The target was a Panacea domain-containing protein from Lactobacillaceae.

Target sequence: MARAMDVADMIITEANDINHPVSNLQLQKIMYFLNVIHLLNTHTPLIDDARFEKWDYGPVIHSVYSEYSGHGANDIENPEQHTTLTRDARGQFNVISNRFNPNDLTDDERQFIRGNLGLFINFDPFTLVDESHLEPQWQDRRTNLYDDQRTINFYSDIGNQFWER

Starting binder sequence: SDWPLTRREMRKVLRAFREAFEAEFGRGPEAQRALDRFLRWLVDGGYTLVSEVTRPFYEFWEEYRRRVEAAQ

Computed backbone of the complex, before any changes:
């Protein structure tokens, strides 16, 4: 299981390596559907430090969206340098900047992302939005978070696996 | 080493400060007002390096923490 920001940065890196850079909207949808594939294969999520939120344009990891919001609708050419706040044992704050390191993902996680990116990267991003809107849980206003079991239940039906066509 | 507090870096730093403060003190109206006032003050402070803003944030944090404890 991986951190959401590492998954995002791996997708950005791989998309650029194959000359198909992605926007923030595409990034969020690709992250979501890779997480769907991982749930279907293993009944465990790919991303374990955050949950997808239900936004107007479908599933979003808020922290990743915010990190890449400065790009607007433009393609993301490289992972951002990430600014984080740390606190030492005395309670003093430090600001640090980190670059994405692919080795913060396991070899299996890197291979999973590389192996499945092609399922989604060529879809128009608004097609991915529309497909995510078919999920009953997206219309359910009782919660703002996607639920893994509801995701599994919906996509276990092969007729809902739009990427298999 | 230290790096410039550009407009882009300032946005990232403010987001990090907000997230840390909210995690410790919650998102109640009083906490939000205090934080928003501090962050506006920080932006107007003319700082040029990222390292320069951690001390003001620490001082704000400790003052707010003491205020909350005194109210208990």
């Amino acid at each position: 299981m991986a951190r959401a920001m590492d998954v995002a940065d791996m997708i950005i890196t791989e998309a650029n390596d194959i000359n198909h850079p992605v926007s923030n909207l595409q990034l969020q949808k690709i992250m979501y559907f890779l997480n769907v594939i991982h749930l279907l294969n293993t009944h465990t999520p790919l991303i374990d430090d955050a949950r997808f939120e239900k936004w107007d344009y479908g599933p979003v990891i808020h922290s990743v969206y915010s990190e890449y919001s400065g790009h607007g609708a433009n393609d993301i050419e490289n992972p951002e340098q990430h600014t984080t706040l740390t606190r030492d044992a005395r309670g003093q704050f430090n600001v640090i900047s980190n670059r994405f390191n692919p080795n913060d993902l396991t070899d299996d996680e890197r291979q999973f992302i590389r192996g499945n990116l092609g399922l989604f990267i060529n879809f128009d991003p608004f097609t991915l939005v529309d497909e995510s809107h078919l999920e009953p849980q997206w219309q359910d206003r009782r919660t703002n978070l996607y639920d893994d079991q509801r995701t599994i239940n919906f996509y276990s039906d092969i007729g809902n696996q739009f990427w298999e066509r | 080493s230290d790096w410039p507090l550009t407009r882009r870096e300032m946005r990232k730093v403010l987001r990090a400060f907000r997230e840390a403060f909210e995690a410790e003190f919650g998102r109640g109206p009083e906490a939000q007002r205090a934080l928003d006032r501090f962050l506006r003050w920080l932006v107007d402070g003319g700082y040029t390096l990222v390292s320069e803003v951690t001390r003001p944030f620490y001082e704000f944090w400790e003052e707010y923490r003491r205020r909350v404890e005194a109210a208990q």

All structures and changes in binding described here were computed, not measured.

The first trial was Y58W. Computationally, this binder bound far less favorably than the starting design. In the binder's third helix, Y58 had rested against target strand residues G91, Q92 and F93, but with tryptophan no reliable complex emerged. The larger ring may not have fitted there.

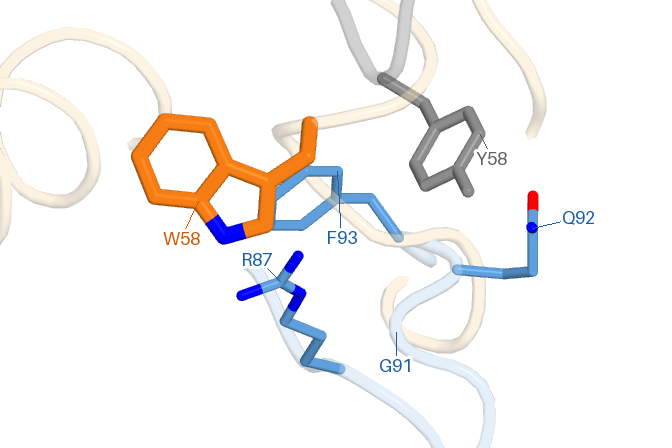
Y58W laid onto the earlier design's pose near target R87, G91, Q92 and F93, with the old side chain gray, the new one orange and target residues blue. Dashes in these pictures mark polar contacts in a single prediction; the text follows the consensus of the predictions, so the two can differ.

Together, A16F and W61A sharply reduced predicted binding. A16, in the binder's first helix, had grazed target T83 and L85, while W61, in the third, had lain against target R87 and F93. The variant could not be placed with confidence. Crowding at 16 or loss of the broad ring at 61 could have been responsible.

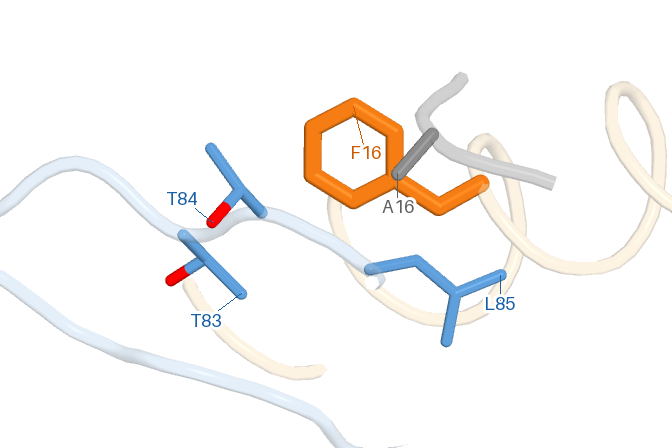
A16F beside target T83, T84 and L85.

The A16L variant was modelled as about equivalent to the starting design and was not kept. Leucine reached target T83, T84 and L85 more fully than alanine had. Elsewhere, binder K12 and V13 gained contacts while W3 and F57 lost some, so the changes may have cancelled out.

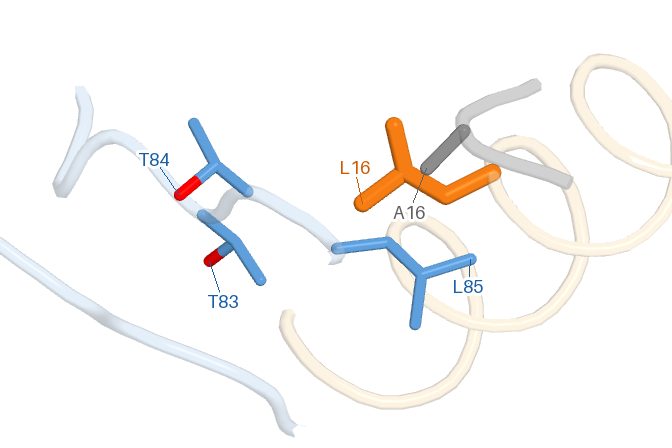
A16L beside target T83, T84 and L85.

With A20Y, predicted binding stayed roughly where it was, and the mutation was dropped. In the first helix, alanine had only brushed target L85, whereas tyrosine lay against both L85 and F93. Covering more of this hydrophobic patch brought no evident benefit.

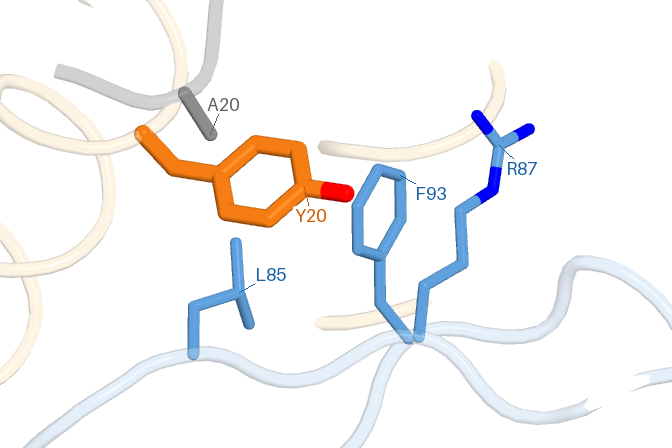
A20Y near target L85, R87 and F93.

The binder carrying R55V and W61Q, both in the third helix, was computed to bind far less well than the starting design. R55 had only skimmed target Q92, whereas W61 had leaned on R87 and F93. No dependable pose was found. Both pairs that removed W61 had failed, suggesting that its ring mattered, although neither isolated it.

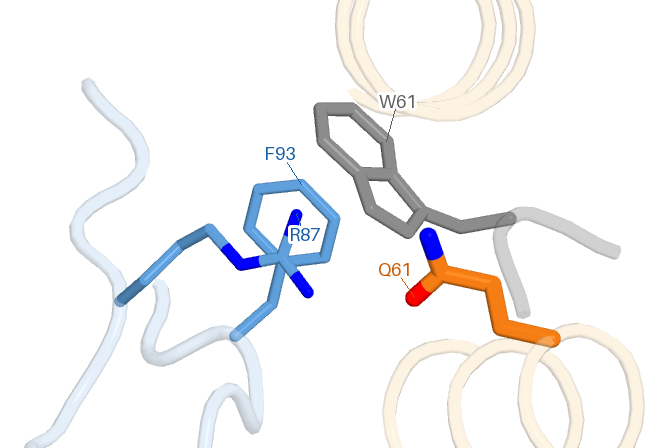
W61Q beside target R87 and F93.

In the next trial, Y58S greatly reduced predicted binding, leaving no convincing complex. Serine retained a hydroxyl but lacked the ring that had covered target G91, Q92 and F93. A smaller side chain thus served no better than a larger one.

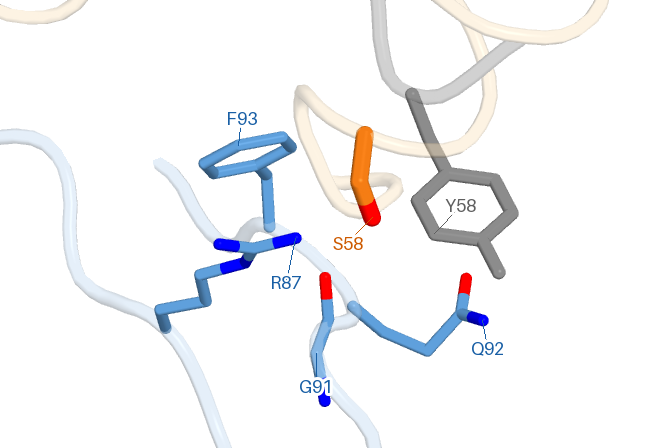
Y58S laid onto the earlier design's pose near target R87, G91, Q92 and F93.

The E9R variant was predicted to bind about as well as the starting design, which remained the best design so far. In the first helix, E9 had hydrogen-bonded to target T83, while arginine found no lasting partner. Binder K12 gained a salt bridge to target E67 and V13 met target V95, perhaps offsetting the loss.

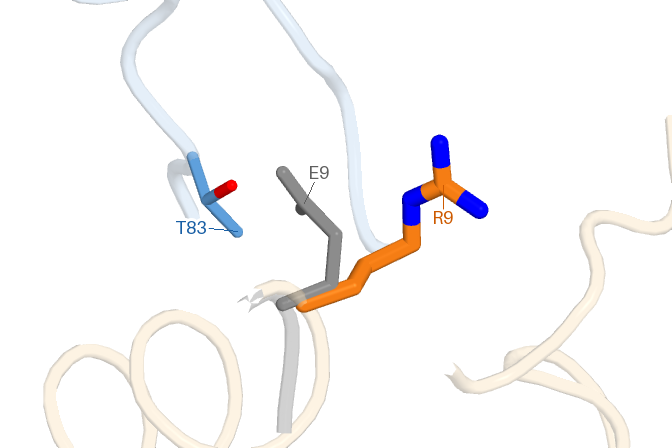
E9R near target T83.

With E62I, predicted binding improved, and this variant became the best design so far. The third helix lost its salt bridge from E62 to target R87, and isoleucine made no persistent contact in return. However, binder E9 gained hydrogen bonds to target Q81 and S97 and settled against T83, while W3 and Y58 lost some contact. The benefit may have come from a shift in how the binder sat.

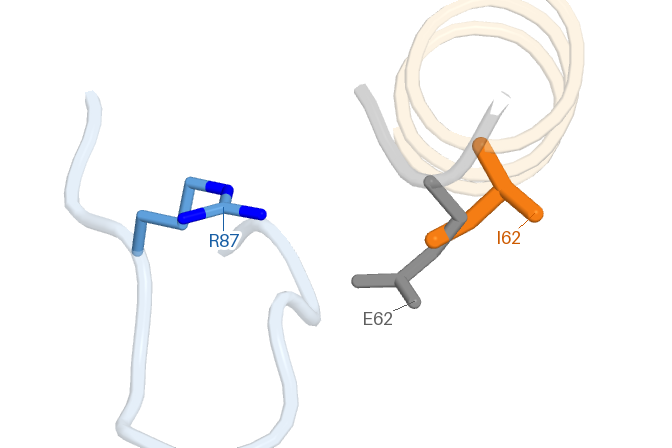
E62I near target R87.

Computationally, adding F57M gave binding comparable to the best design so far, and it was not adopted. In the third helix, methionine touched target L85 and F93 just as phenylalanine had. A flexible hydrophobic side chain apparently sufficed in this setting.

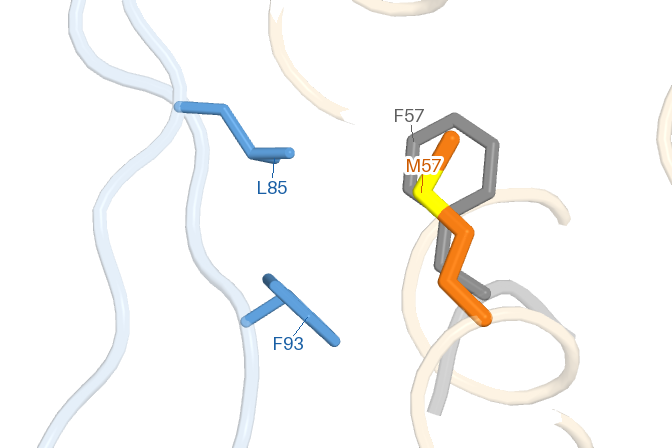
F57M beside target L85 and F93.

F17M boosted predicted binding and was carried forward alongside E62I. In the first helix, F17 had contacted target L85 and F93, whereas methionine only grazed L85. Meanwhile, binder R8 drew against target E80 and binder T54 against target N94. Removing the rigid ring may have let both helices settle more comfortably.

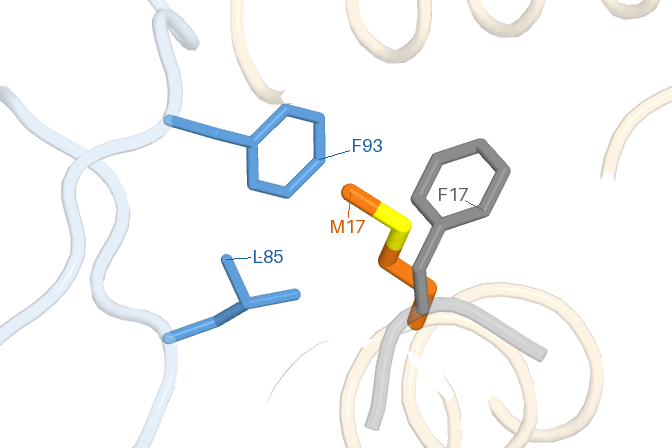
F17M near target L85 and F93.

The Y58F variant was predicted to be a much weaker binder than the best design so far. Y58 had been lying against target G91 and Q92, and removing just its hydroxyl left no trustworthy pose. With tryptophan and serine also failing, the site seemed to need both tyrosine's shape and its polar tip. No hydrogen bond to the target was seen that would explain the hydroxyl's role.

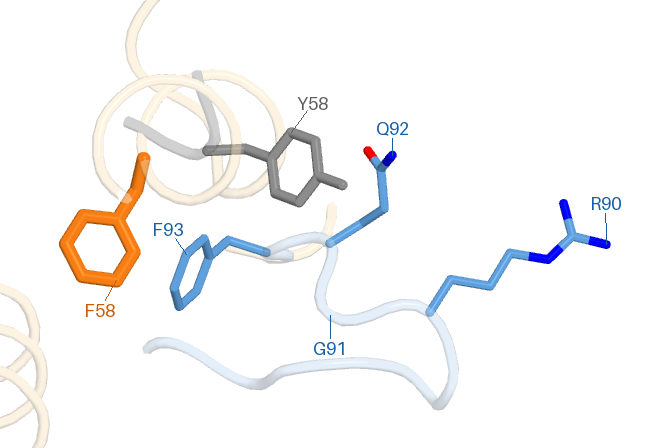
Y58F laid onto the earlier design's pose near target R90, G91, Q92 and F93.

When F57M was tried again, now alongside M17, predicted binding became far worse. F57 had still been touching target L85 and F93, but this time the methionine variant could not be reliably placed. Only F17M distinguished the two backgrounds, so this patch may have needed a ring at either 17 or 57. A mutation tolerated in one design can be costly in the next.

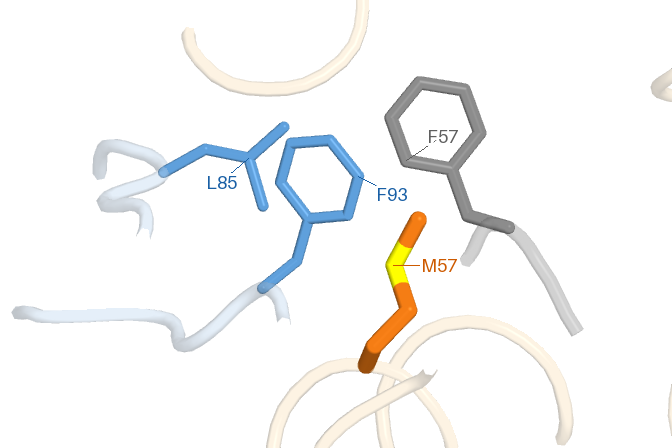
F57M laid onto the earlier design's pose beside target L85 and F93.

In the model, the binder carrying K12V compared very unfavorably with the best design so far. From the first helix, K12 had formed salt bridges with target E67 and E80, hydrogen-bonded to the Q81 backbone and lain along E67 and T83. Short, uncharged valine could not supply those polar interactions, and no credible complex was found.

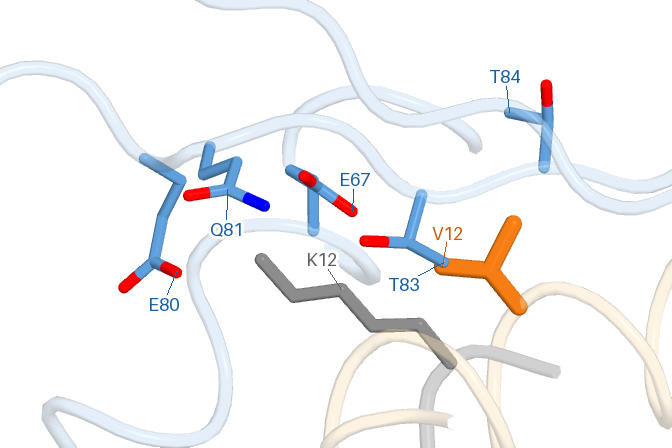
K12V laid onto the earlier design's pose near target E67, E80, Q81, T83 and T84.

K12R also cut predicted binding sharply. Arginine kept the E67 salt bridge and T83 contact and bonded to the E67 backbone, but lost target E80 and Q81. Binder E9 lost its bond to Q81 too, and binder R65 came near the like-charged target R87. Positive charge alone seemed insufficient, with lysine's compact tip probably better placed between the target's helix and loop.

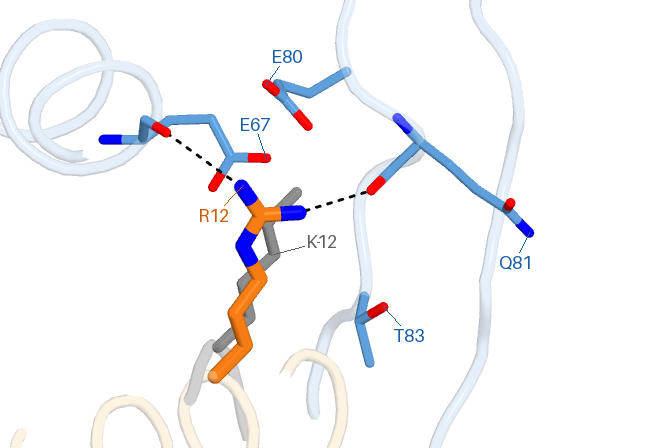
K12R near target E67, E80, Q81 and T83.

The M17L variant was computed to be a weaker binder than the best design so far. Leucine pressed more closely on target L85, but binder F57 lost its contact with that residue and binder R8 no longer rested against target E80. Like phenylalanine, branched leucine may have been less accommodating than methionine.

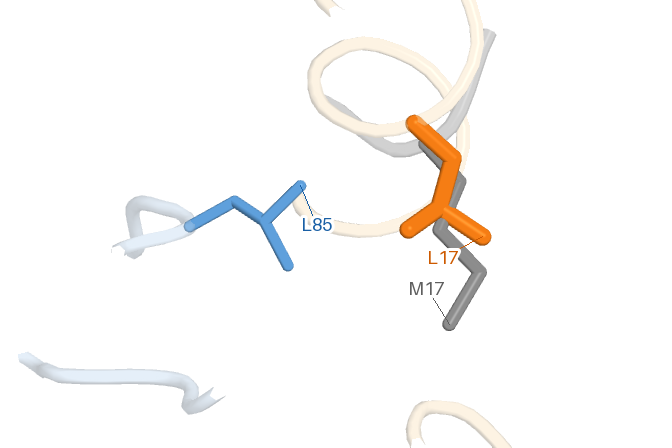
M17L beside target L85.

With A16H and I62E together, predicted binding got better, making this the best design so far. Alanine had touched target L85, whereas histidine hydrogen-bonded to the T83 backbone and lay against T84. I62E restored the original glutamate and its salt bridge to target R87, although binder R8 and R15 lost contacts elsewhere. Histidine could offer the strand a polar partner that leucine could not, but neither mutation could be credited alone.

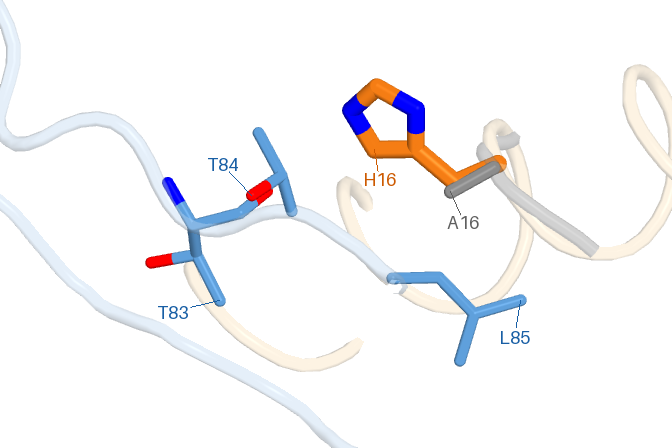
A16H beside target T83, T84 and L85.

Computationally, the binder carrying V50Y bound far less favorably than the best design so far and was discarded. In the third helix, V50 had sat against target V95. Tyrosine kept that contact and added packing and a hydrogen bond with N94. These contacts did not explain the decline, though the extra bulk may have strained the fit.

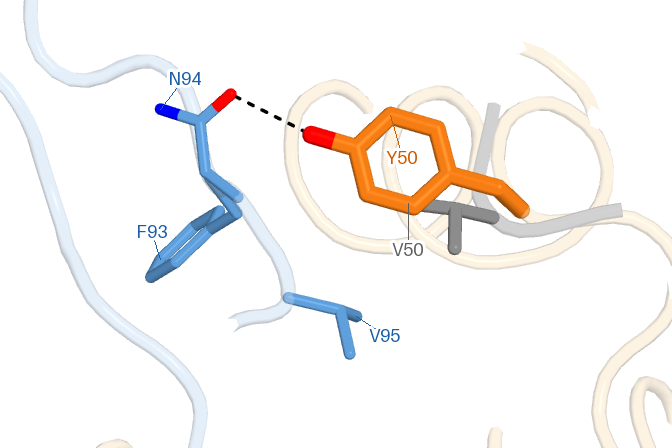
V50Y near target F93, N94 and V95.

The best design overall carried A16H and F17M, with position 62 back at glutamate. It had a confidently modelled interface and was predicted to bind far better than the starting design.

Final binder sequence: SDWPLTRREMRKVLRHMREAFEAEFGRGPEAQRALDRFLRWLVDGGYTLVSEVTRPFYEFWEEYRRRVEAAQ

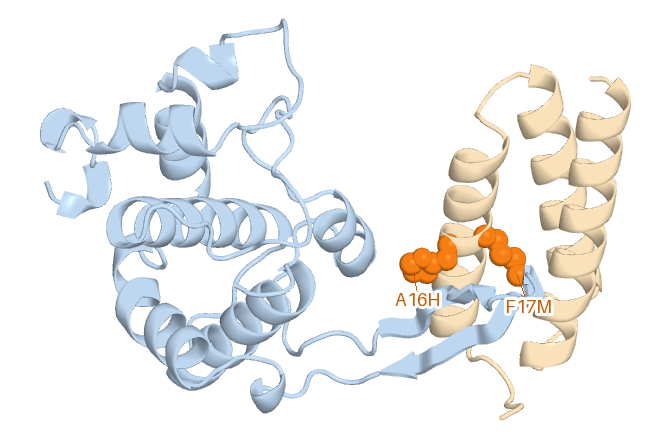
The whole final complex, with the target pale blue, the binder pale orange and side chains that differ from the start as orange spheres.

Against this target, the predictions favored a first helix with lysine at 12, linking target E67, E80 and the Q81 backbone. Binder R8 and R15 supplied further salt bridges, though neither was varied. Flexible methionine was preferred at 17, beside target L85. Histidine at 16, bonding to the target's T83 backbone, did well together with glutamate at 62, although the salt bridge from 62 had been dispensable earlier.

In the third helix, the predictions favored tyrosine at 58 against target G91 and Q92, and phenylalanine at 57 against L85 and F93, especially once 17 was methionine. Compact valine was preferred at 50, and tryptophan at 61 appeared worth keeping, on evidence from paired mutations only. They argued against even conservative replacements of K12 or Y58, against leucine at 17 or tyrosine at 50, and against removing the rings at both 17 and 57. Added contact alone, as with leucine at 16 or tyrosine at 20, did not improve predicted binding.